Substitutions in a minibinder against a bacterial DjlA N-terminal domain-containing protein

Target, a bacterial co-chaperone DjlA N-terminal domain-containing protein: MTREEALNIIGICLTMARVDLEFSQDEKHLLHELCNSISISDKEKGQMKSISGSLSEMVQRVENEDSKNTLVELLSLVAATDGFVDDVEENLLIKVMSNCGIKSDTHPYFGDDGLLDAAKVTEDRENVIVRLQEWASSHPPA

Starting minibinder, 66 residues: RPPSARERVRRRLLRRLRRAEARGDARRVAFYRSFLRYLETGDLDYLPVGSPESFDPDGYNDPFDQ

The predicted pose of the binder on its target:
Amino acid sequence: MTREEALNIIGICLTMARVDLEFSQDEKHLLHELCNSISISDKEKGQMKSISGSLSEMVQRVENEDSKNTLVELLSLVAATDGFVDDVEENLLIKVMSNCGIKSDTHPYFGDDGLLDAAKVTEDRENVIVRLQEWASSHPPA
Amino acid sequence: RPPSARERVRRRLLRRLRRAEARGDARRVAFYRSFLRYLETGDLDYLPVGSPESFDPDGYNDPFDQ
Repeated sequence: MTREEALNIIGICLTMARVDLEFSQDEKHLLHELCNSISISDKEKGQMKSISGSLSEMVQRVENEDSKNTLVELLSLVAATDGFVDDVEENLLIKVMSNCGIKSDTHPYFGDDGLLDAAKVTEDRENVIVRLQEWASSHPPA
Repeated sequence: RPPSARERVRRRLLRRLRRAEARGDARRVAFYRSFLRYLETGDLDYLPVGSPESFDPDGYNDPFDQ
């Protein structure tokens, strides 16, 4: 995963967090934690503020298979932030997964009913964040 | 009967679209119309992204504004 891909992934997460036109305190805290986990620079914050276009275009810029898996993990954290998953966020997550070629019916975060299991996501949250921090230590900002 | 999450979002978008139209704000009109199209079709090509500073700040806050 490149730093440019990581910024695109966080931008997609930000779009999902606001898809219901509300930006909860729990979602703000999570997005802050993600940005801190990659040691985001002031220059990179500026780049994120200038992101534009469609979500489809941003998802297409996430090209590596490892980056696509990270995208799905971080989007799942956003969708499950308050322990509940609403239909608007879940539908967006499933559409992003489809665009990445990742099947929701076989993904570890999804239950037998085909829906995102917030408990499974929450149980994996710390592992996802630790892996992101480990990635960041070998990929410092320029 | 309580509206669904999708219907609540649609109502908020329609209200914001009406405000943007009344103000002649073509950029926001295009944004909200595209977002409504996403809700109707599920097509990510219609879901717009961008800085809250370029849109209605009440709808899209930058996580760095603390």

Two binder helices meet the target around its Val19, Asp20, Leu21 and Glu22. A long binder loop follows, pairing its backbone with target Gly53, Leu55 and Ser56 before the tail reaches target His32, Cys35 and Lys49. All structures and binding outcomes here come from computation, not experiment. Below, residues belong to the binder unless marked as the target's, and each variant is built on the running best, initially the starting design.

1. For the binder carrying L44S+V49H+N61D, predicted association is strongly disfavored relative to the starting design. Leu44 normally rests against target Ser56, Lys95 and Val96, Val49 lies by target Leu55 and Met58, and the Asn61 backbone hydrogen-bonds to target Arg18. The variant cannot be placed reliably. Making two nonpolar contact residues polar is a plausible cause, although neither change is isolated.

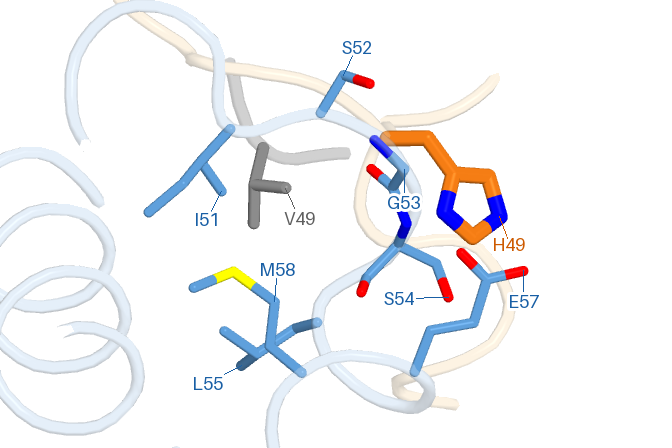
V49H overlaid on the earlier pose beside target residues Ile51 to Met58, with the old side chain gray, the new one orange and target residues blue. These views use one predicted model apiece and draw its polar contacts as dashes; the text counts only contacts that most of the models share.

2. The L47M+S51P variant is predicted to bind better and becomes the running best. Met47 keeps leucine's contacts with target Thr15 and Leu55, including the backbone hydrogen bond, but gives up target Leu92, which Tyr38 now reaches. Pro51, like serine, only grazes target Lys49 and Ile51. The flexible methionine may fit more comfortably, or proline may stiffen the loop.

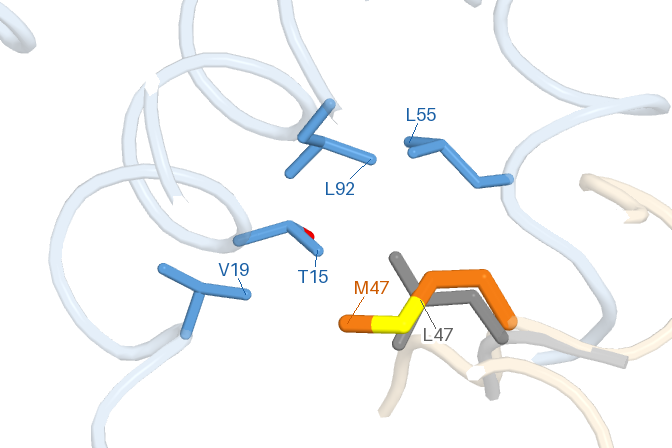
L47M with target Thr15, Val19, Leu55 and Leu92.

3. For modelled binding, Y38Q+S54G+Y60Q is very harmful. Only Tyr38 has substantial contacts beforehand, with target Leu92 and Lys95; Ser54 brushes target Arg18, and Tyr60 has no lasting partner. No dependable binding mode emerges, perhaps because glutamine lacks the ring's packing surface and glycine loosens the loop.

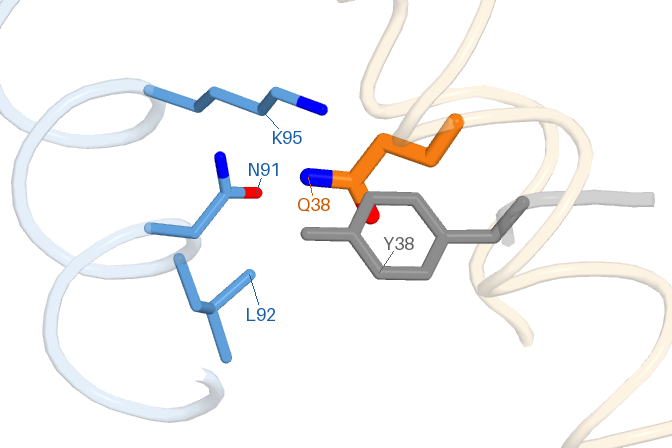
Y38Q with target Asn91, Leu92 and Lys95.

4. With S4T+L13G, predicted association is favored over the running best, and both substitutions are carried forward. Position 4 stays clear of the target, while Gly13, in the first helix, gives up most of leucine's contact with target Leu21. Tyr32 now meets that leucine, and Met47 reaches target Val19. These adjustments may compensate, but the contacts do not clearly explain the gain.

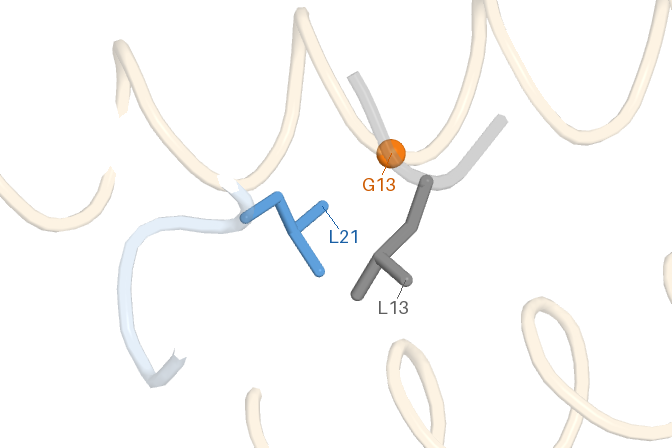
L13G with target Leu21.

5. The R12K+L44P+D58I variant is predicted to bind far worse. Pro44 touches only target Leu55, losing leucine's packing and its backbone hydrogen bond to target Ser56. Lys12 retains the salt bridge to target Glu22 but not the hydrogen bond to target Asp20, and position 58 is peripheral either way. Distortion of the loop by proline's rigid ring is a likely contributor.

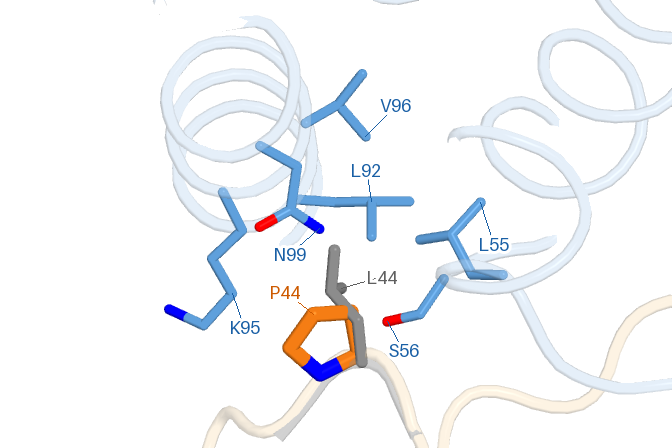
L44P with target Leu55, Ser56, Lys95 and Val96.

6. For modelled binding, R12K+G13L+R16W is beneficial, giving a new running best. Lys12, the restored Leu13 and Trp16 all lie against target Leu21. The salt bridge to target Glu22 and both arginines' hydrogen bonds disappear, but so does the positive charge of Arg16 beside target Arg18. The binder shifts, letting the Ala5 and Arg6 backbones hydrogen-bond to target Asp87. Reduced repulsion and the new seating may outweigh the losses.

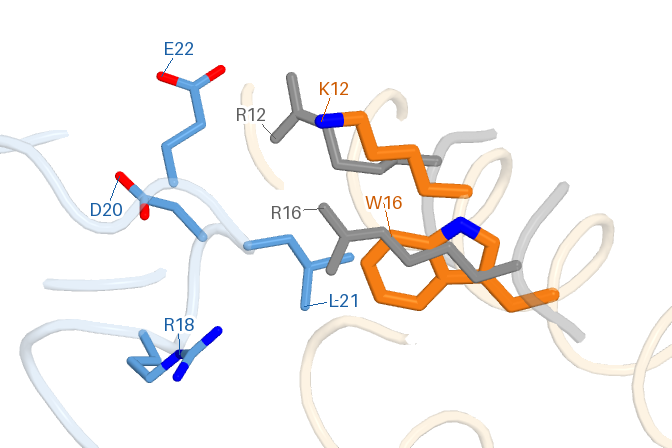
R12K and R16W with target Arg18, Asp20, Leu21 and Glu22.

7. With Y60T+F64E, predicted association is on par with the running best, which is retained. Glu64 abandons phenylalanine's site among target Cys35, Lys45, Met48 and Lys49, and Thr60 loses a faint contact with target Arg18. The salt bridge from Asp62 to target Lys49 also goes. This part of the tail apparently contributes less than its contacts suggest.

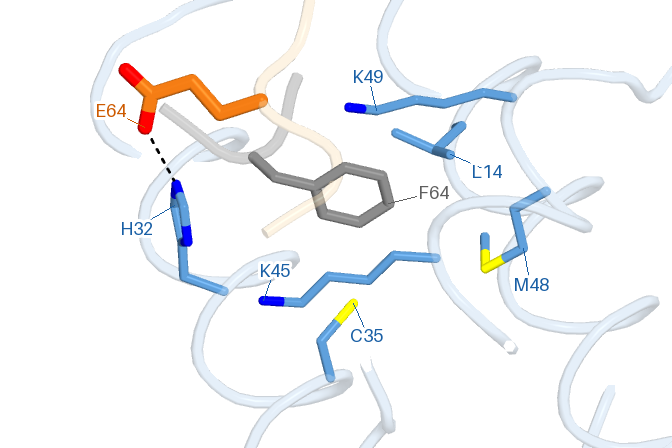
F64E with target Cys35, Lys45, Met48 and Lys49.

8. The A5L+Y38F variant is expected to bind much more weakly. Leu5 adds contact with target Asp20, but positions 5 and 6 lose their backbone hydrogen bonds to target Asp87. Phe38 settles onto target Leu92, which tyrosine only skims in the running best. The larger residue at position 5 may displace the helix, though the missing tyrosine hydroxyl could also matter.

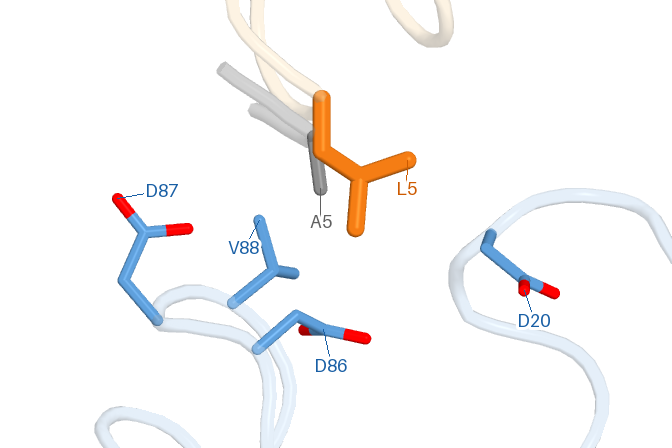
A5L with target Asp20, Asp86, Asp87 and Val88.

9. For computed binding, Y38I+G50Y is severely detrimental. Beforehand, Tyr38 sits lightly against target Asn91, Leu92 and Lys95, and Gly50 against target Ile51 and Ser52. The variant's placement is too uncertain to assign contacts. A bulky ring next to Val49 may disturb the backbone pairing, and branched isoleucine may replace tyrosine poorly.

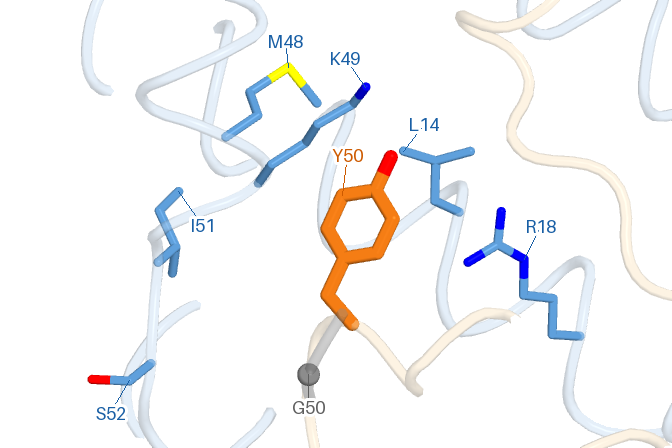
G50Y with target Arg18, Lys49, Ile51 and Ser52.

10. For the binder carrying F64Y+Q66S, predicted association roughly matches the running best, and neither substitution is kept. Tyr64 occupies much the same site as phenylalanine and adds a backbone hydrogen bond with target Lys45. Ser66 loses glutamine's hydrogen bond to target His32, while Pro63 engages that histidine and Asp65 forms a salt bridge with target Lys49. The tail seems to exchange contacts at little cost.

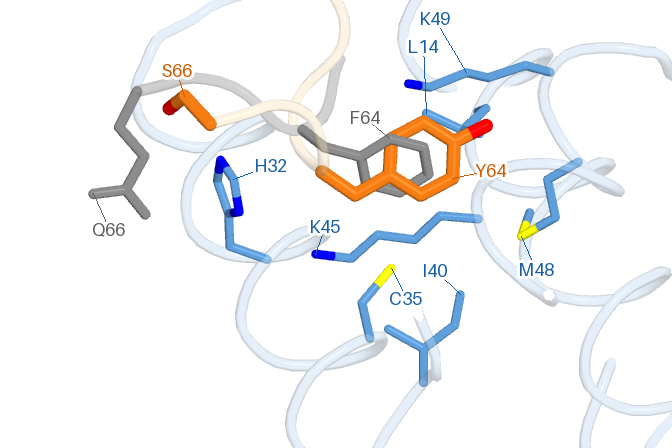
F64Y and Q66S with target Leu14, His32, Cys35, Lys45 and Met48.

11. The V9M+P63V variant is predicted to bind far worse. Met9 keeps valine's contacts with target Asp20 and Leu21 and extends to target Val88, while Ala5 loses its hold on target Asp86, Asp87 and Val88. Val63 stays on target Phe23 but trades target Leu14 for Leu31. Methionine may crowd out the start of the helix, although its effect cannot be separated from losing the proline.

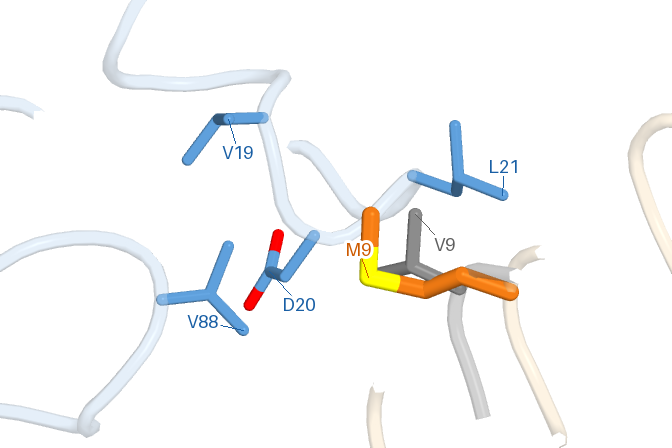
V9M with target Val19, Asp20, Leu21 and Val88.

12. For modelled binding, F35Y+P52Q+D56W is inconsequential, so the running best stands. Tyr35 remains against target Leu21 and replaces packing on target Val19 with a hydrogen bond to its backbone. Gln52 contacts target Lys49 more fully than proline does, and position 56 remains marginal. Keeping an aromatic ring at position 35 may explain the tolerance.

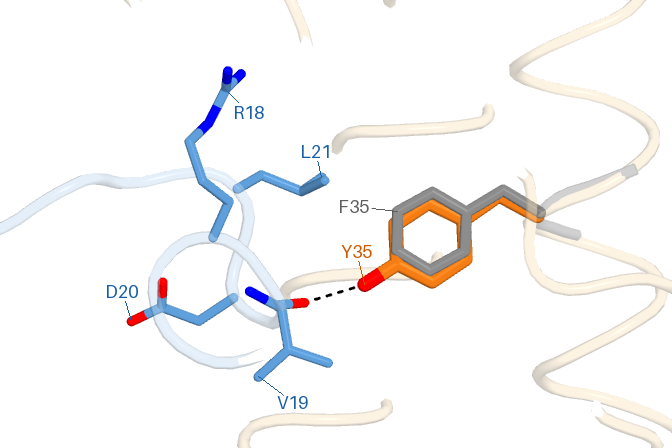
F35Y with target Arg18, Val19, Asp20 and Leu21.

13. With V9A+M47L, predicted association is disfavored relative to the running best. Ala9 still touches target Asp20 and Leu21, and Leu47 regains target Leu92 with its backbone pairing intact, so these contacts explain little. Alanine offers less nonpolar surface than valine, and a preference for Met47 would agree with variant 2, but neither effect is isolated.

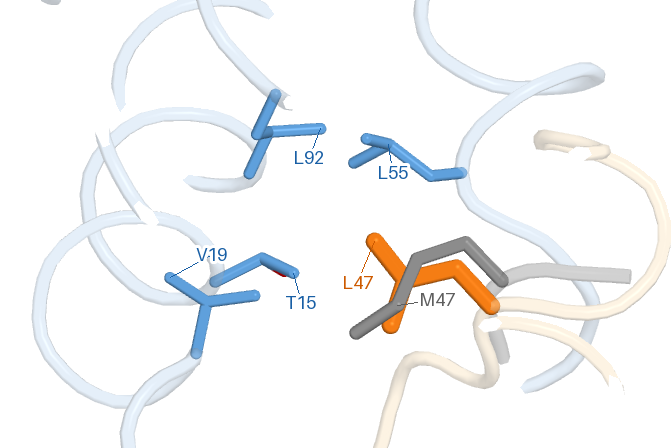
M47L with target Thr15, Val19, Leu55 and Leu92.

14. The L44Y+V49E+F55I variant is expected to bind much worse. It alters both Leu44 and Val49, whose backbones pair with target Ser56 and Gly53, and removes the Phe55 ring from target Arg18. No reliable complex is obtained. A charge beside target Leu55 and Met58 is probably costly, consistent with the result for polar His49 in variant 1.

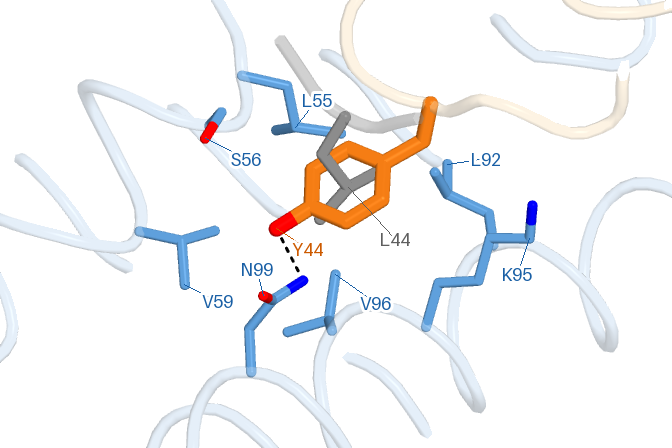
L44Y with target Ser56, Lys95, Val96 and Asn99.

15. For computed binding, F35I+D56E is harmful. Ile35 loses phenylalanine's contacts with target Val19 and Leu21, and the first helix loses its hydrogen bonds to target Asp87. Glu56 gives up only a glancing contact with target Arg18. Together with variant 12, this suggests that position 35 needs the reach of an aromatic ring.

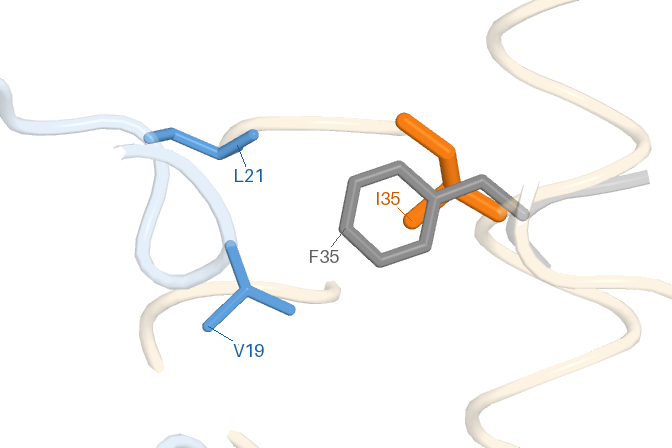
F35I with target Val19 and Leu21.

16. For the binder carrying L44Y+P52Y+Q66L, predicted association is weaker than for the running best. Tyr44 spreads onto target Leu55, Val59 and Leu92 and hydrogen-bonds to target Asn99, but loses the backbone bond to target Ser56. Tyr52 gains target Gly11 and Leu14, while Leu66 exchanges a hydrogen bond to target His32 for wider packing. The added contacts apparently do not make up for the lost hydrogen bonds.

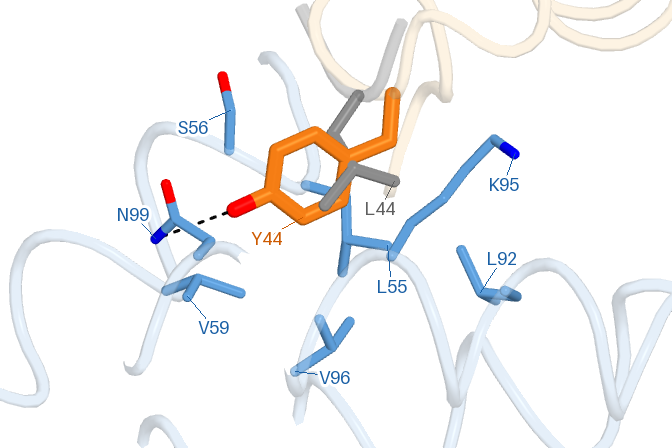
L44Y with target Leu55, Ser56, Val59, Leu92 and Asn99.

17. The R8K+Y38R+F64D variant is predicted to bind far worse. Its position on the target is unresolved. Arg8 has no persistent contact to lose, and variant 7 tolerates an acid in place of Phe64, so suspicion falls on Arg38, which would bring positive charge near target Leu92 and Lys95.

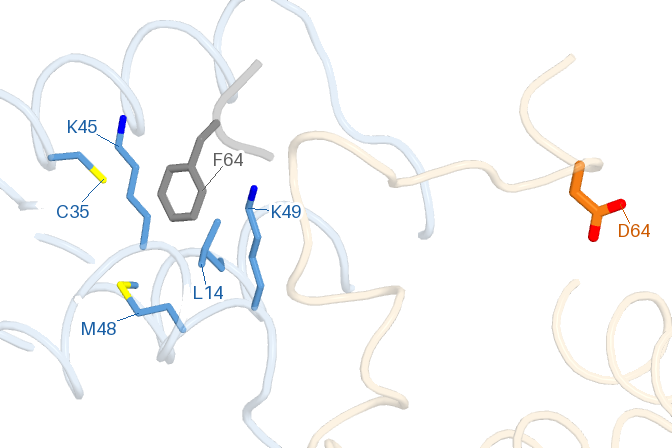
F64D overlaid on the earlier pose, with target Leu14, Cys35, Lys45, Met48 and Lys49.

The best design overall is variant 6, which differs from the start by S4T+R12K+R16W+L47M+S51P. It is predicted to bind far better than the starting design, and its interface is modelled with confidence.

Final sequence: RPPTARERVRRKLLRWLRRAEARGDARRVAFYRSFLRYLETGDLDYMPVGPPESFDPDGYNDPFDQ

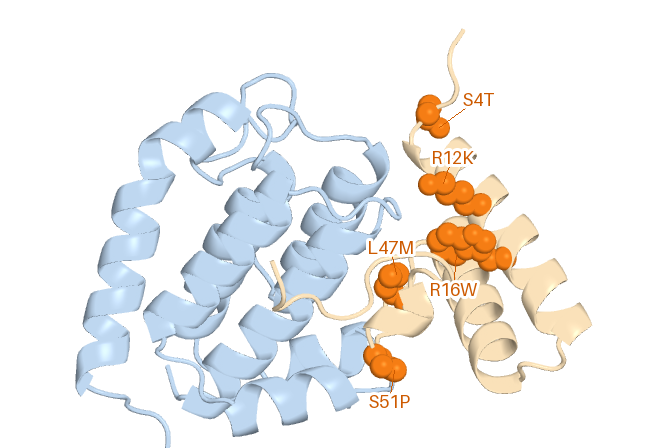
The final complex, with the target pale blue, the binder pale orange and the side chains that differ from the start as orange spheres.

The predictions favor a binder that holds two regions of this target, although every preference is inferred from combined substitutions. The first centers on target Leu21, surrounded by Val9, Lys12, Leu13, Trp16 and Phe35. It suits a medium nonpolar residue at position 9, an aromatic ring at 35 and an uncharged residue at 16 near target Arg18, while position 13 is permissive. A small residue at position 5 appears to let the helix backbone reach target Asp87.

The second region is the backbone of target Gly53, Leu55 and Ser56, where the predictions favor Val49, Met47 and Leu44 as the respective partners, with Tyr38 retained nearby. They argue against serine, proline or tyrosine at position 44, polar or charged residues at 49, and possibly bulk at 50. Tail positions 64 and 66 are more tolerant, and extra side-chain contacts appear to be a poor trade for backbone hydrogen bonds in either main region.